Engineer: The target is a CpXC domain-containing protein from the Terrabacteria group: MGKLRLWVMCKSCGREFDTRMRLDRKSFERGTLAANYHLCPHCGQRLTYRKADYLIQEEQPKSTITPPE

The starting nanobody, numbered sequentially, is: QVQLVESGGGLVQAGGSLRLSCAASGSDISGRSAGWYRQAPGKQRELVAAISSFGRIKYADSVKGRFTLSRDNAKNTVYLQMNSLKPEDTAVYYCNVHSDGDYWGQGTQVTVSS

The predicted pose of the binder on its target:
Amino acid sequence: MGKLRLWVMCKSCGREFDTRMRLDRKSFERGTLAANYHLCPHCGQRLTYRKADYLIQEEQPKSTITPPE
Amino acid sequence: QVQLVESGGGLVQAGGSLRLSCAASGSDISGRSAGWYRQAPGKQRELVAAISSFGRIKYADSVKGRFTLSRDNAKNTVYLQMNSLKPEDTAVYYCNVHSDGDYWGQGTQVTVSS
Repeated sequence: MGKLRLWVMCKSCGREFDTRMRLDRKSFERGTLAANYHLCPHCGQRLTYRKADYLIQEEQPKSTITPPE
Repeated sequence: QVQLVESGGGLVQAGGSLRLSCAASGSDISGRSAGWYRQAPGKQRELVAAISSFGRIKYADSVKGRFTLSRDNAKNTVYLQMNSLKPEDTAVYYCNVHSDGDYWGQGTQVTVSS
């Protein structure tokens, strides 16, 4: 069972980025994730994000992983 | 490499509408993040509307309810429908697509007269 990769759309510039957070599905679904600061690599703004802001990518088992940019 | 061509800009009176198009060639942009940005003279480029590779759309607060981002995958084109235009919307509008690189169009001028 892979972990969830958490992405957001930057609240300032709107571009998506990988927050580098990894959580299993149960931890994410139970709402144990506290909102944190994330630095946008596109515009440099560090802003806070809530659970609803996250975009979820299911991590595949090791074979061919091509992360979105 | 992706080539982006914006069109649909022009001069319009306040309260009017315009539809901007961003036609992509060189690669299929379906499922890729894309967006519209604008820059008025003397100001920094700012987000207008963007769609993530996950399909979520975000709008700048100043355009919510007036502008609509959409995509036609068969035409490899992203649109921005702009309604209820205001003089404050006057700017050069740029299309952006983020895929294996970061691609921008040349821009299309939108001028809204009072």

Analyst: All structures and outcomes here are a model's predictions, plausible but not verified by measurement.

Engineer: What do I51T and S52L do in the binder's CDR2?

Analyst: Predicted affinity falls sharply. In the parent, Ser52 rests against the target's Met9, which Ile51 only grazes. The variant has no reliable pose. Leucine may be too bulky here, but the replacements are not tested separately.

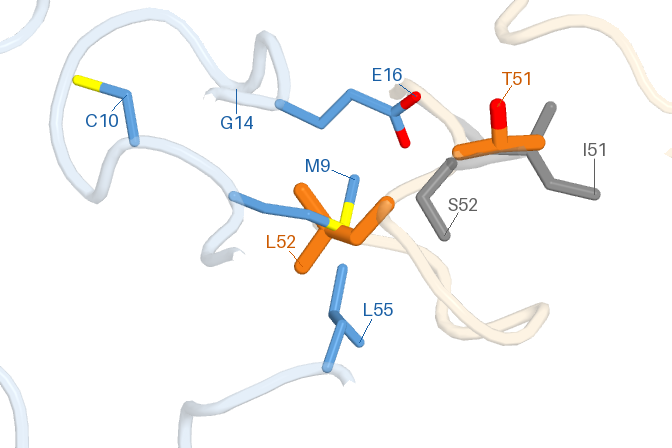
S52L and I51T overlaid on the parent's pose near target Met9 and Glu16, with old side chains gray, new ones orange and target residues blue. Only one of the repeated predictions is pictured each time, with dashes for its possible hydrogen bonds; the text follows the consensus of the predictions, so the two can differ.

Engineer: And F54N, in the same loop?

Analyst: It is predicted to diminish binding greatly. Phe54 lies against the target's Trp7, Leu55, Ile56 and Gln57, a largely hydrophobic strand surface. Small, polar asparagine probably cannot cover it, and the model finds no convincing complex.

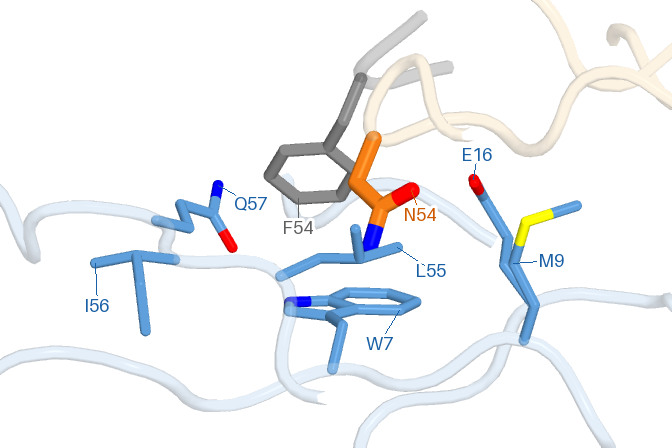
F54N overlaid on the parent's pose, with target Trp7, Leu55, Ile56 and Gln57.

Engineer: What about S52R, S53K and R56F together?

Analyst: Predicted affinity is far lower, with no dependable pose. Besides Ser52's packing, this disturbs Ser53, which hydrogen-bonds to the target's Glu16, and Arg56, which bonds to the target backbone at Ala52, Asp53 and Tyr54. Phenylalanine's ring cannot donate those bonds, though any of the replacements could be responsible.

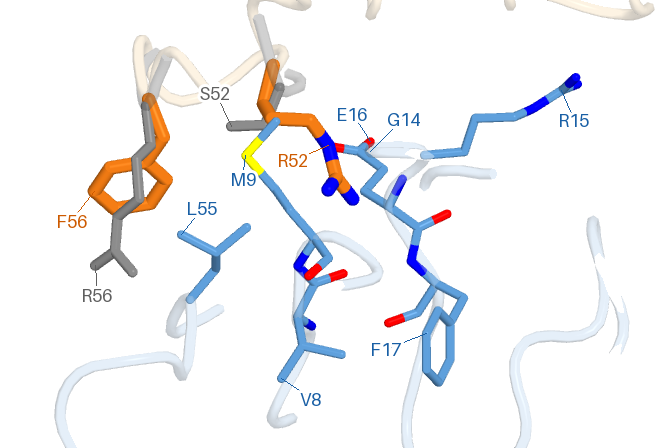
R56F and S52R overlaid on the parent's pose, near target Met9, Glu16 and Leu55.

Engineer: How do A50N in CDR2 and N96Q and S99N in CDR3 fare?

Analyst: Predicted affinity rises, and this becomes the parent. Ala50 hardly reaches the target's Met9 and Gly14, whereas Asn50 packs against both and hydrogen-bonds to the Gly14 backbone. Position 96 still only brushes the target's Arg15, and 99 makes no lasting contact. Packing against the target's Glu16 passes from Ser33 to Ser52. Asn50 is the plausible contributor, but it is not isolated.

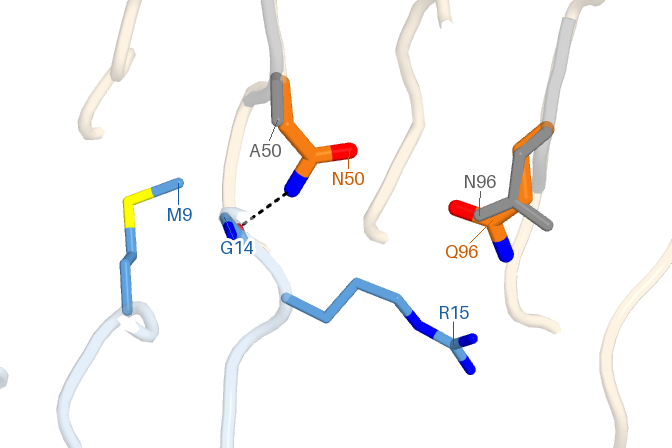
A50N and N96Q, with target Met9, Gly14 and Arg15.

Engineer: Suppose CDR2 takes N50D, F54V and R56V.

Analyst: That is predicted to diminish binding severely, leaving the placement uncertain. Aspartate lacks Asn50's amide donor, and short valines probably replace neither Phe54's broad packing nor Arg56's reach to the target backbone.

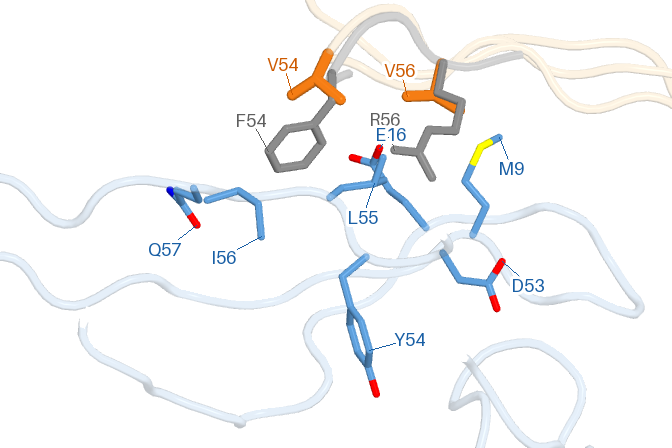
F54V and R56V overlaid on the parent's pose, near target Met9 and Asp53 through Gln57.

Engineer: What follows from K58L in CDR2 with D102N in CDR3?

Analyst: Predicted affinity falls steeply. Lys58 lies against the target's Met9 and Lys11, while Asp102 forms a salt bridge with its Arg15. Neutral asparagine cannot keep that charge pairing, but without a credible pose the cause stays open.

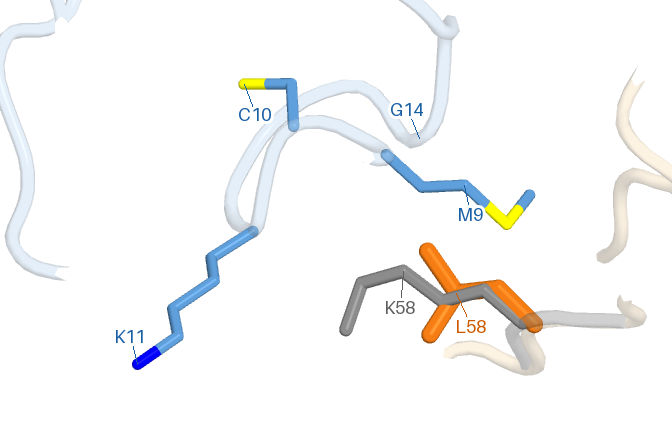
K58L overlaid on the parent's pose, with target Met9, Cys10, Lys11 and Gly14.

Engineer: And S53E with D102E?

Analyst: Predicted affinity is much lower, and no clear pose emerges. S53E puts a negative charge where serine hydrogen-bonds to the target's Glu16, so repulsion is plausible. D102E keeps its charge, but the extra length might misalign the bridge to the target's Arg15.

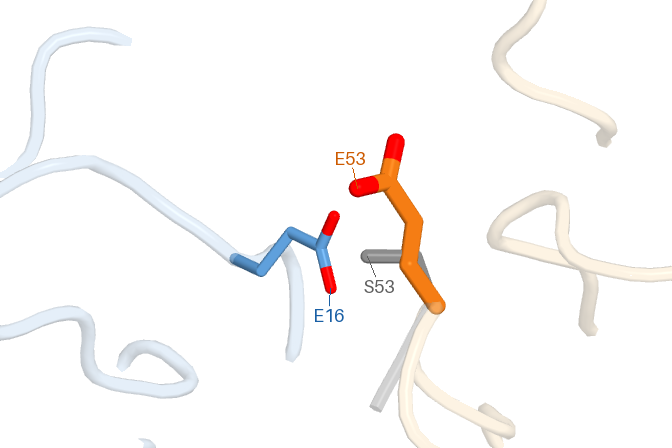
S53E overlaid on the parent's pose, beside target Glu16.

Engineer: What does N50R do alone?

Analyst: It is predicted to boost binding and is carried forward. Arg50 gives up the hydrogen bond to the target's Gly14, keeps the packing on Met9 and Gly14, and extends it to Arg15. Ser52 loses its contact with the target's Glu16. The wider packing may outweigh these losses and the like charge of Arg15.

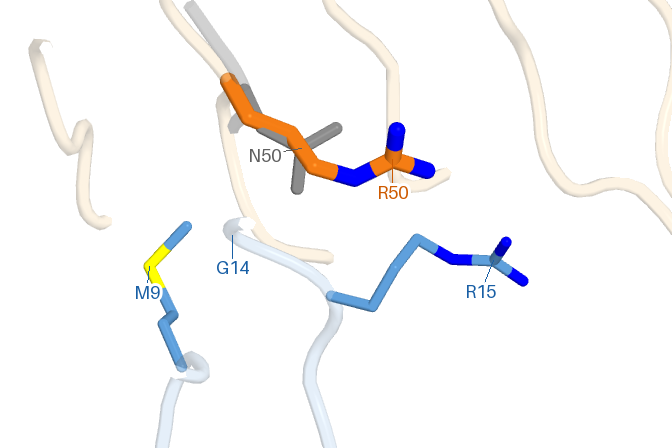
N50R, with target Met9, Gly14 and Arg15.

Engineer: What if R50A and Q96N restore those starting residues?

Analyst: Predicted affinity falls a long way. Ala50 touches the target's Gly14 but loses Met9 and Arg15, while position 96 skims Arg15 either way. That suggests the lost reach at 50 matters more.

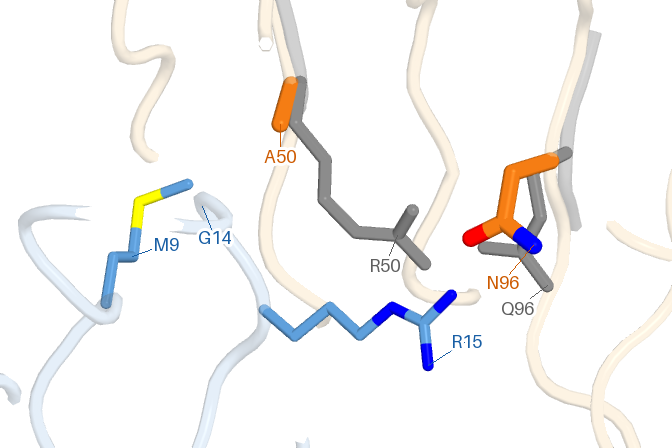
R50A and Q96N, with target Met9, Gly14 and Arg15.

Engineer: How about S52I by itself?

Analyst: It is predicted to diminish binding drastically, with no trustworthy pose. Serine already touches the target's Met9, so a branched side chain may simply not fit. A tight space would also agree with the leucine and arginine variants.

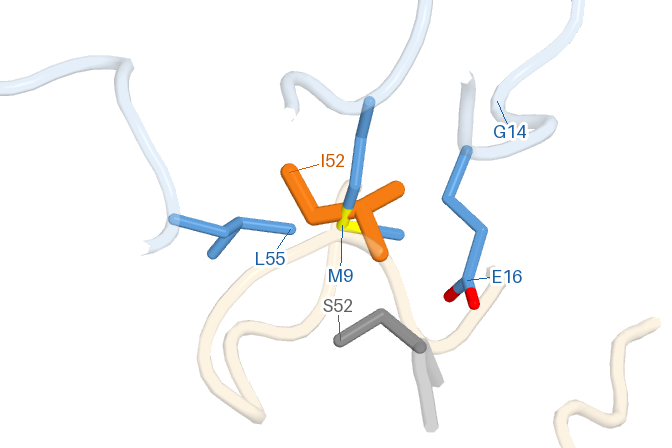
S52I overlaid on the parent's pose, with target Met9, Gly14, Glu16 and Leu55.

Engineer: And the combination of R50T, S53V and R56Y?

Analyst: Predicted affinity is far lower, and the complex is poorly defined. Threonine is shorter than Arg50, valine lacks Ser53's hydroxyl for the target's Glu16, and tyrosine is unlikely to reproduce Arg56's backbone bonds. Their shares cannot be separated.

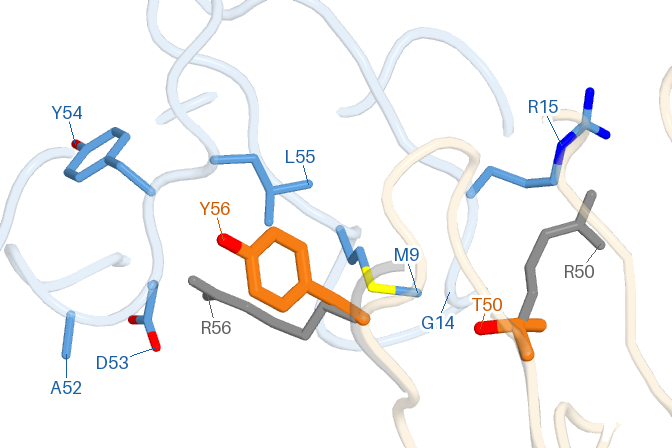
R56Y and R50T overlaid on the parent's pose, near target Met9, Arg15 and Ala52 through Leu55.

Engineer: What happens with S33E in CDR1 plus K58L?

Analyst: Predicted affinity rises, making this the parent. Ser33 scarcely touches the target's Glu16. Glu33 packs against it and bonds to its backbone despite their like charges, and forms a salt bridge with the target's Arg15. Leu58 keeps the target's Met9 but loses Lys11, and Arg56 drops its bond to the target's Asp53. Since K58L is tolerated here, D102N looks the likelier cause of the earlier loss, though the parents differ.

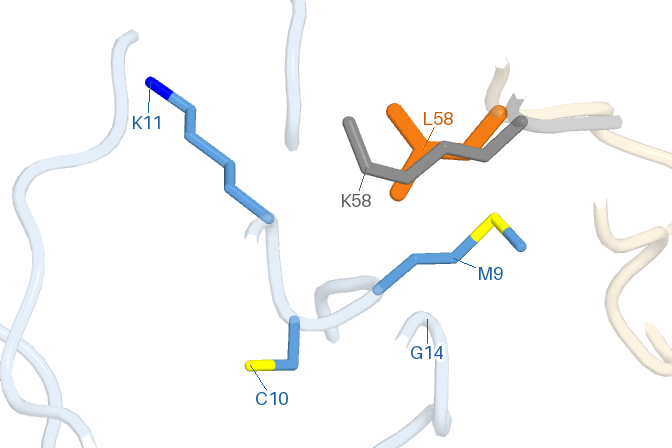
K58L, with target Met9, Cys10, Lys11 and Gly14.

Engineer: What about R50W?

Analyst: Predicted affinity is lower. Trp50 still packs against the target's Met9, Gly14 and Arg15, removes the like-charge pairing and adds a hydrogen bond to the Gly14 backbone. Arg56 also regains its bond to the target's Asp53. These contacts do not explain the decline.

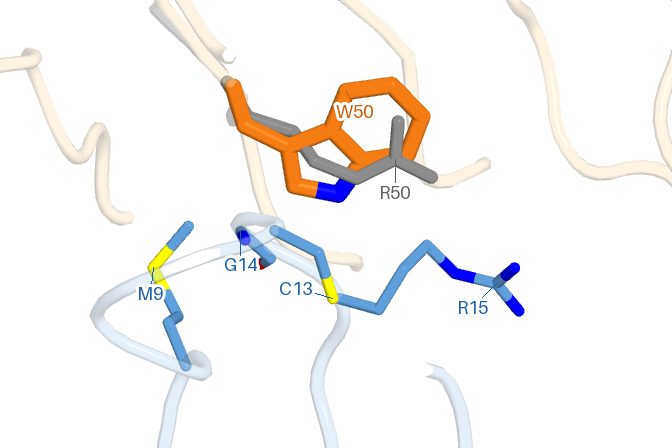
R50W, with target Met9, Cys13, Gly14 and Arg15.

Engineer: And L58E together with H98Y in CDR3?

Analyst: The pair is predicted to diminish binding strongly, and no pose is reliable. Glutamate puts a charge where Leu58 meets the target's hydrophobic Met9, and the larger tyrosine may disrupt His98's hydrogen bond to the target's Arg15. Either could be responsible.

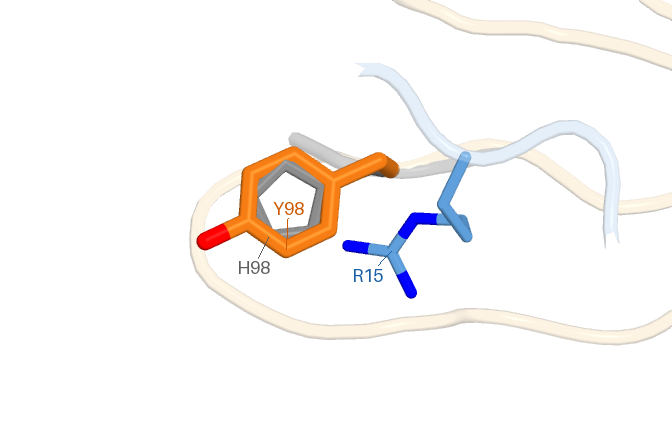
H98Y overlaid on the parent's pose, beside target Arg15.

Engineer: How does L58M compare?

Analyst: Predicted affinity is essentially unchanged, so Leu58 stays. Methionine keeps the contact with the target's Met9 and reaches Cys10 and Lys11, while Arg56 recovers its bond to the target's Asp53. Additional contacts evidently need not improve a prediction.

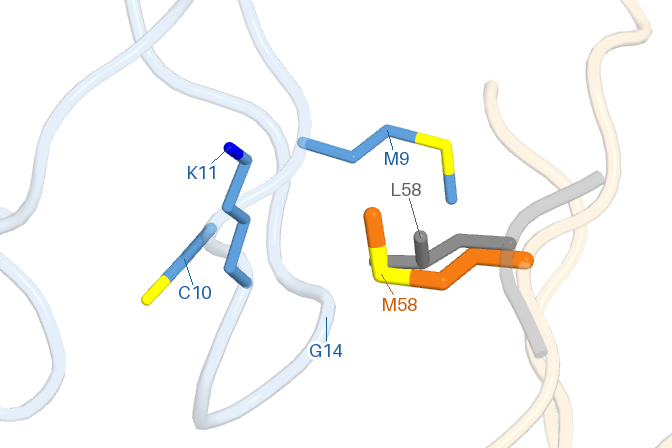
L58M, with target Met9, Cys10, Lys11 and Gly14.

Engineer: What does F54H do?

Analyst: Predicted affinity falls. His54 retains the target's Trp7 and Leu55 but loses Glu16, Ile56 and Gln57, which Phe54 touches in this parent. The smaller, more polar ring seems to cover the patch less well.

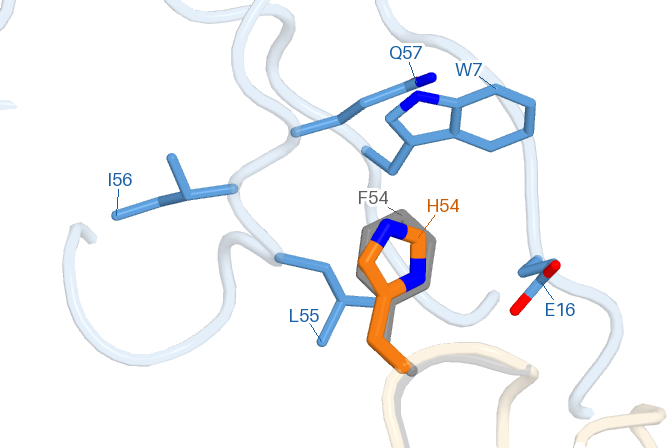
F54H, with target Trp7, Glu16, Leu55, Ile56 and Gln57.

Engineer: What about I51F, R56W and H98Y?

Analyst: Predicted affinity is much lower, without a convincing pose. Bulky aromatics replace Ile51 at the edge of the target's Met9, Arg56 with its bonds to the target's Ala52 and Tyr54, and His98 with its bond to the target's Arg15. Crowding and lost hydrogen bonds are both plausible.

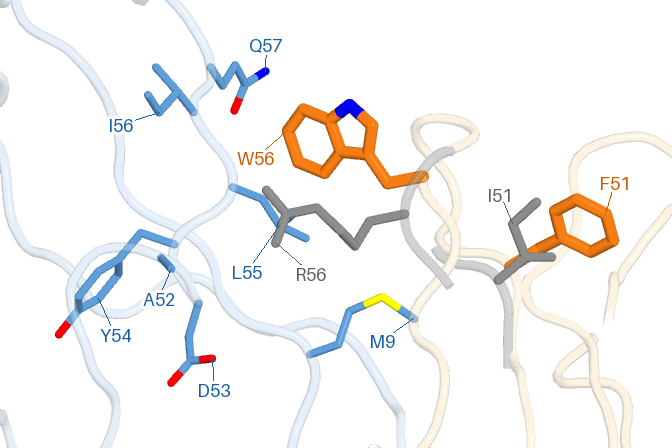
R56W and I51F, near target Met9 and Ala52 through Gln57.

Engineer: And F54L?

Analyst: It is predicted to diminish binding. Leu54 keeps only the target's Leu55, losing Trp7, Glu16, Ile56 and Gln57. Taken with the histidine and asparagine results, this suggests the site needs both breadth and hydrophobicity.

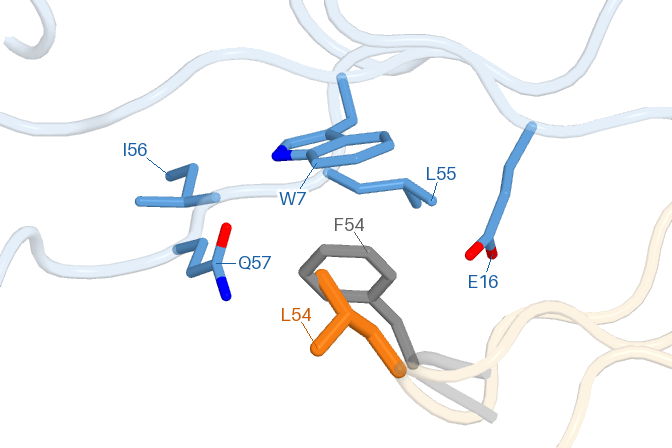
F54L, with target Trp7, Glu16, Leu55, Ile56 and Gln57.

Engineer: What comes of E33S with L58N?

Analyst: Predicted affinity falls markedly. Ser33 loses the salt bridge to the target's Arg15 and the backbone bond to Glu16, which it now just grazes. Asn58 still touches the target's Met9, and Phe54 slips off its Ile56. This fits an important role for Glu33, though the polar residue at 58 may also contribute.

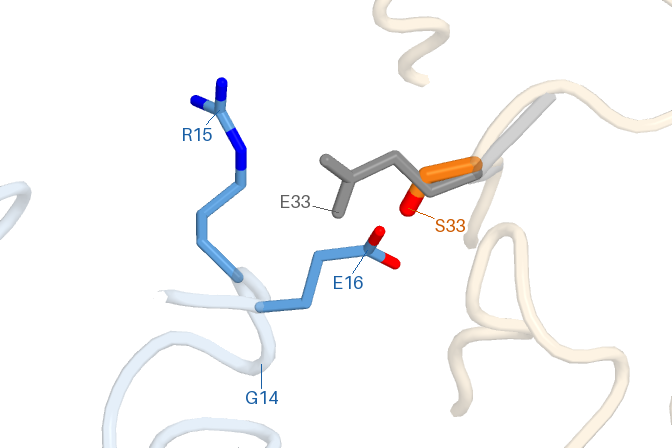
E33S, with target Gly14, Arg15 and Glu16.

Engineer: Which design is best overall?

Analyst: The one carrying S33E, A50R, K58L, N96Q and S99N. Its predicted affinity is far higher than the starting nanobody's, and its interface is modelled with confidence: QVQLVESGGGLVQAGGSLRLSCAASGSDISGREAGWYRQAPGKQRELVARISSFGRILYADSVKGRFTLSRDNAKNTVYLQMNSLKPEDTAVYYCQVHNDGDYWGQGTQVTVSS

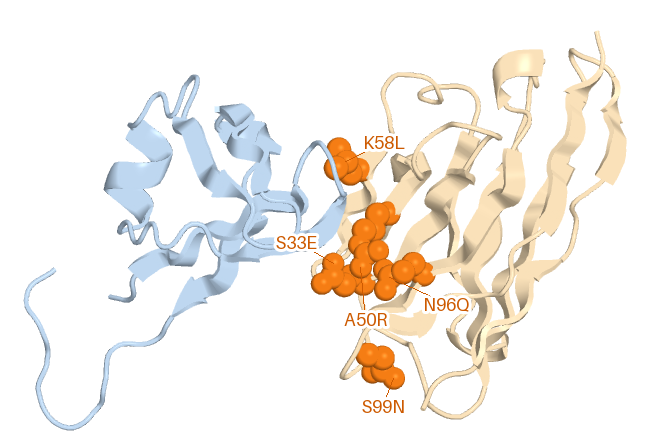
The whole final complex, with the target pale blue, the binder pale orange and side chains that differ from the start as orange spheres.

Engineer: So what does this target want from a binder?

Analyst: The predictions favor a broad, hydrophobic ring at 54, phenylalanine, over the target's Trp7 and Leu55 to Gln57. Around the target's Arg15 they favor acidic Glu33 and Asp102, with His98 as a hydrogen-bond partner. Near the target's Met9 they favor arginine at 50, small serine at 52, and leucine or methionine at 58.

They also favor keeping Ser53 for the target's Glu16 and Arg56 for its backbone at Ala52 and Tyr54, although these, like 98 and 102, change only in combinations. Framework Tyr37 and Leu47 contact the target's Cys13 but are never varied. The predictions argue against bulk at 52, smaller or more polar residues at 54, tryptophan and probably short residues at 50, and probably against removing the acids facing Arg15.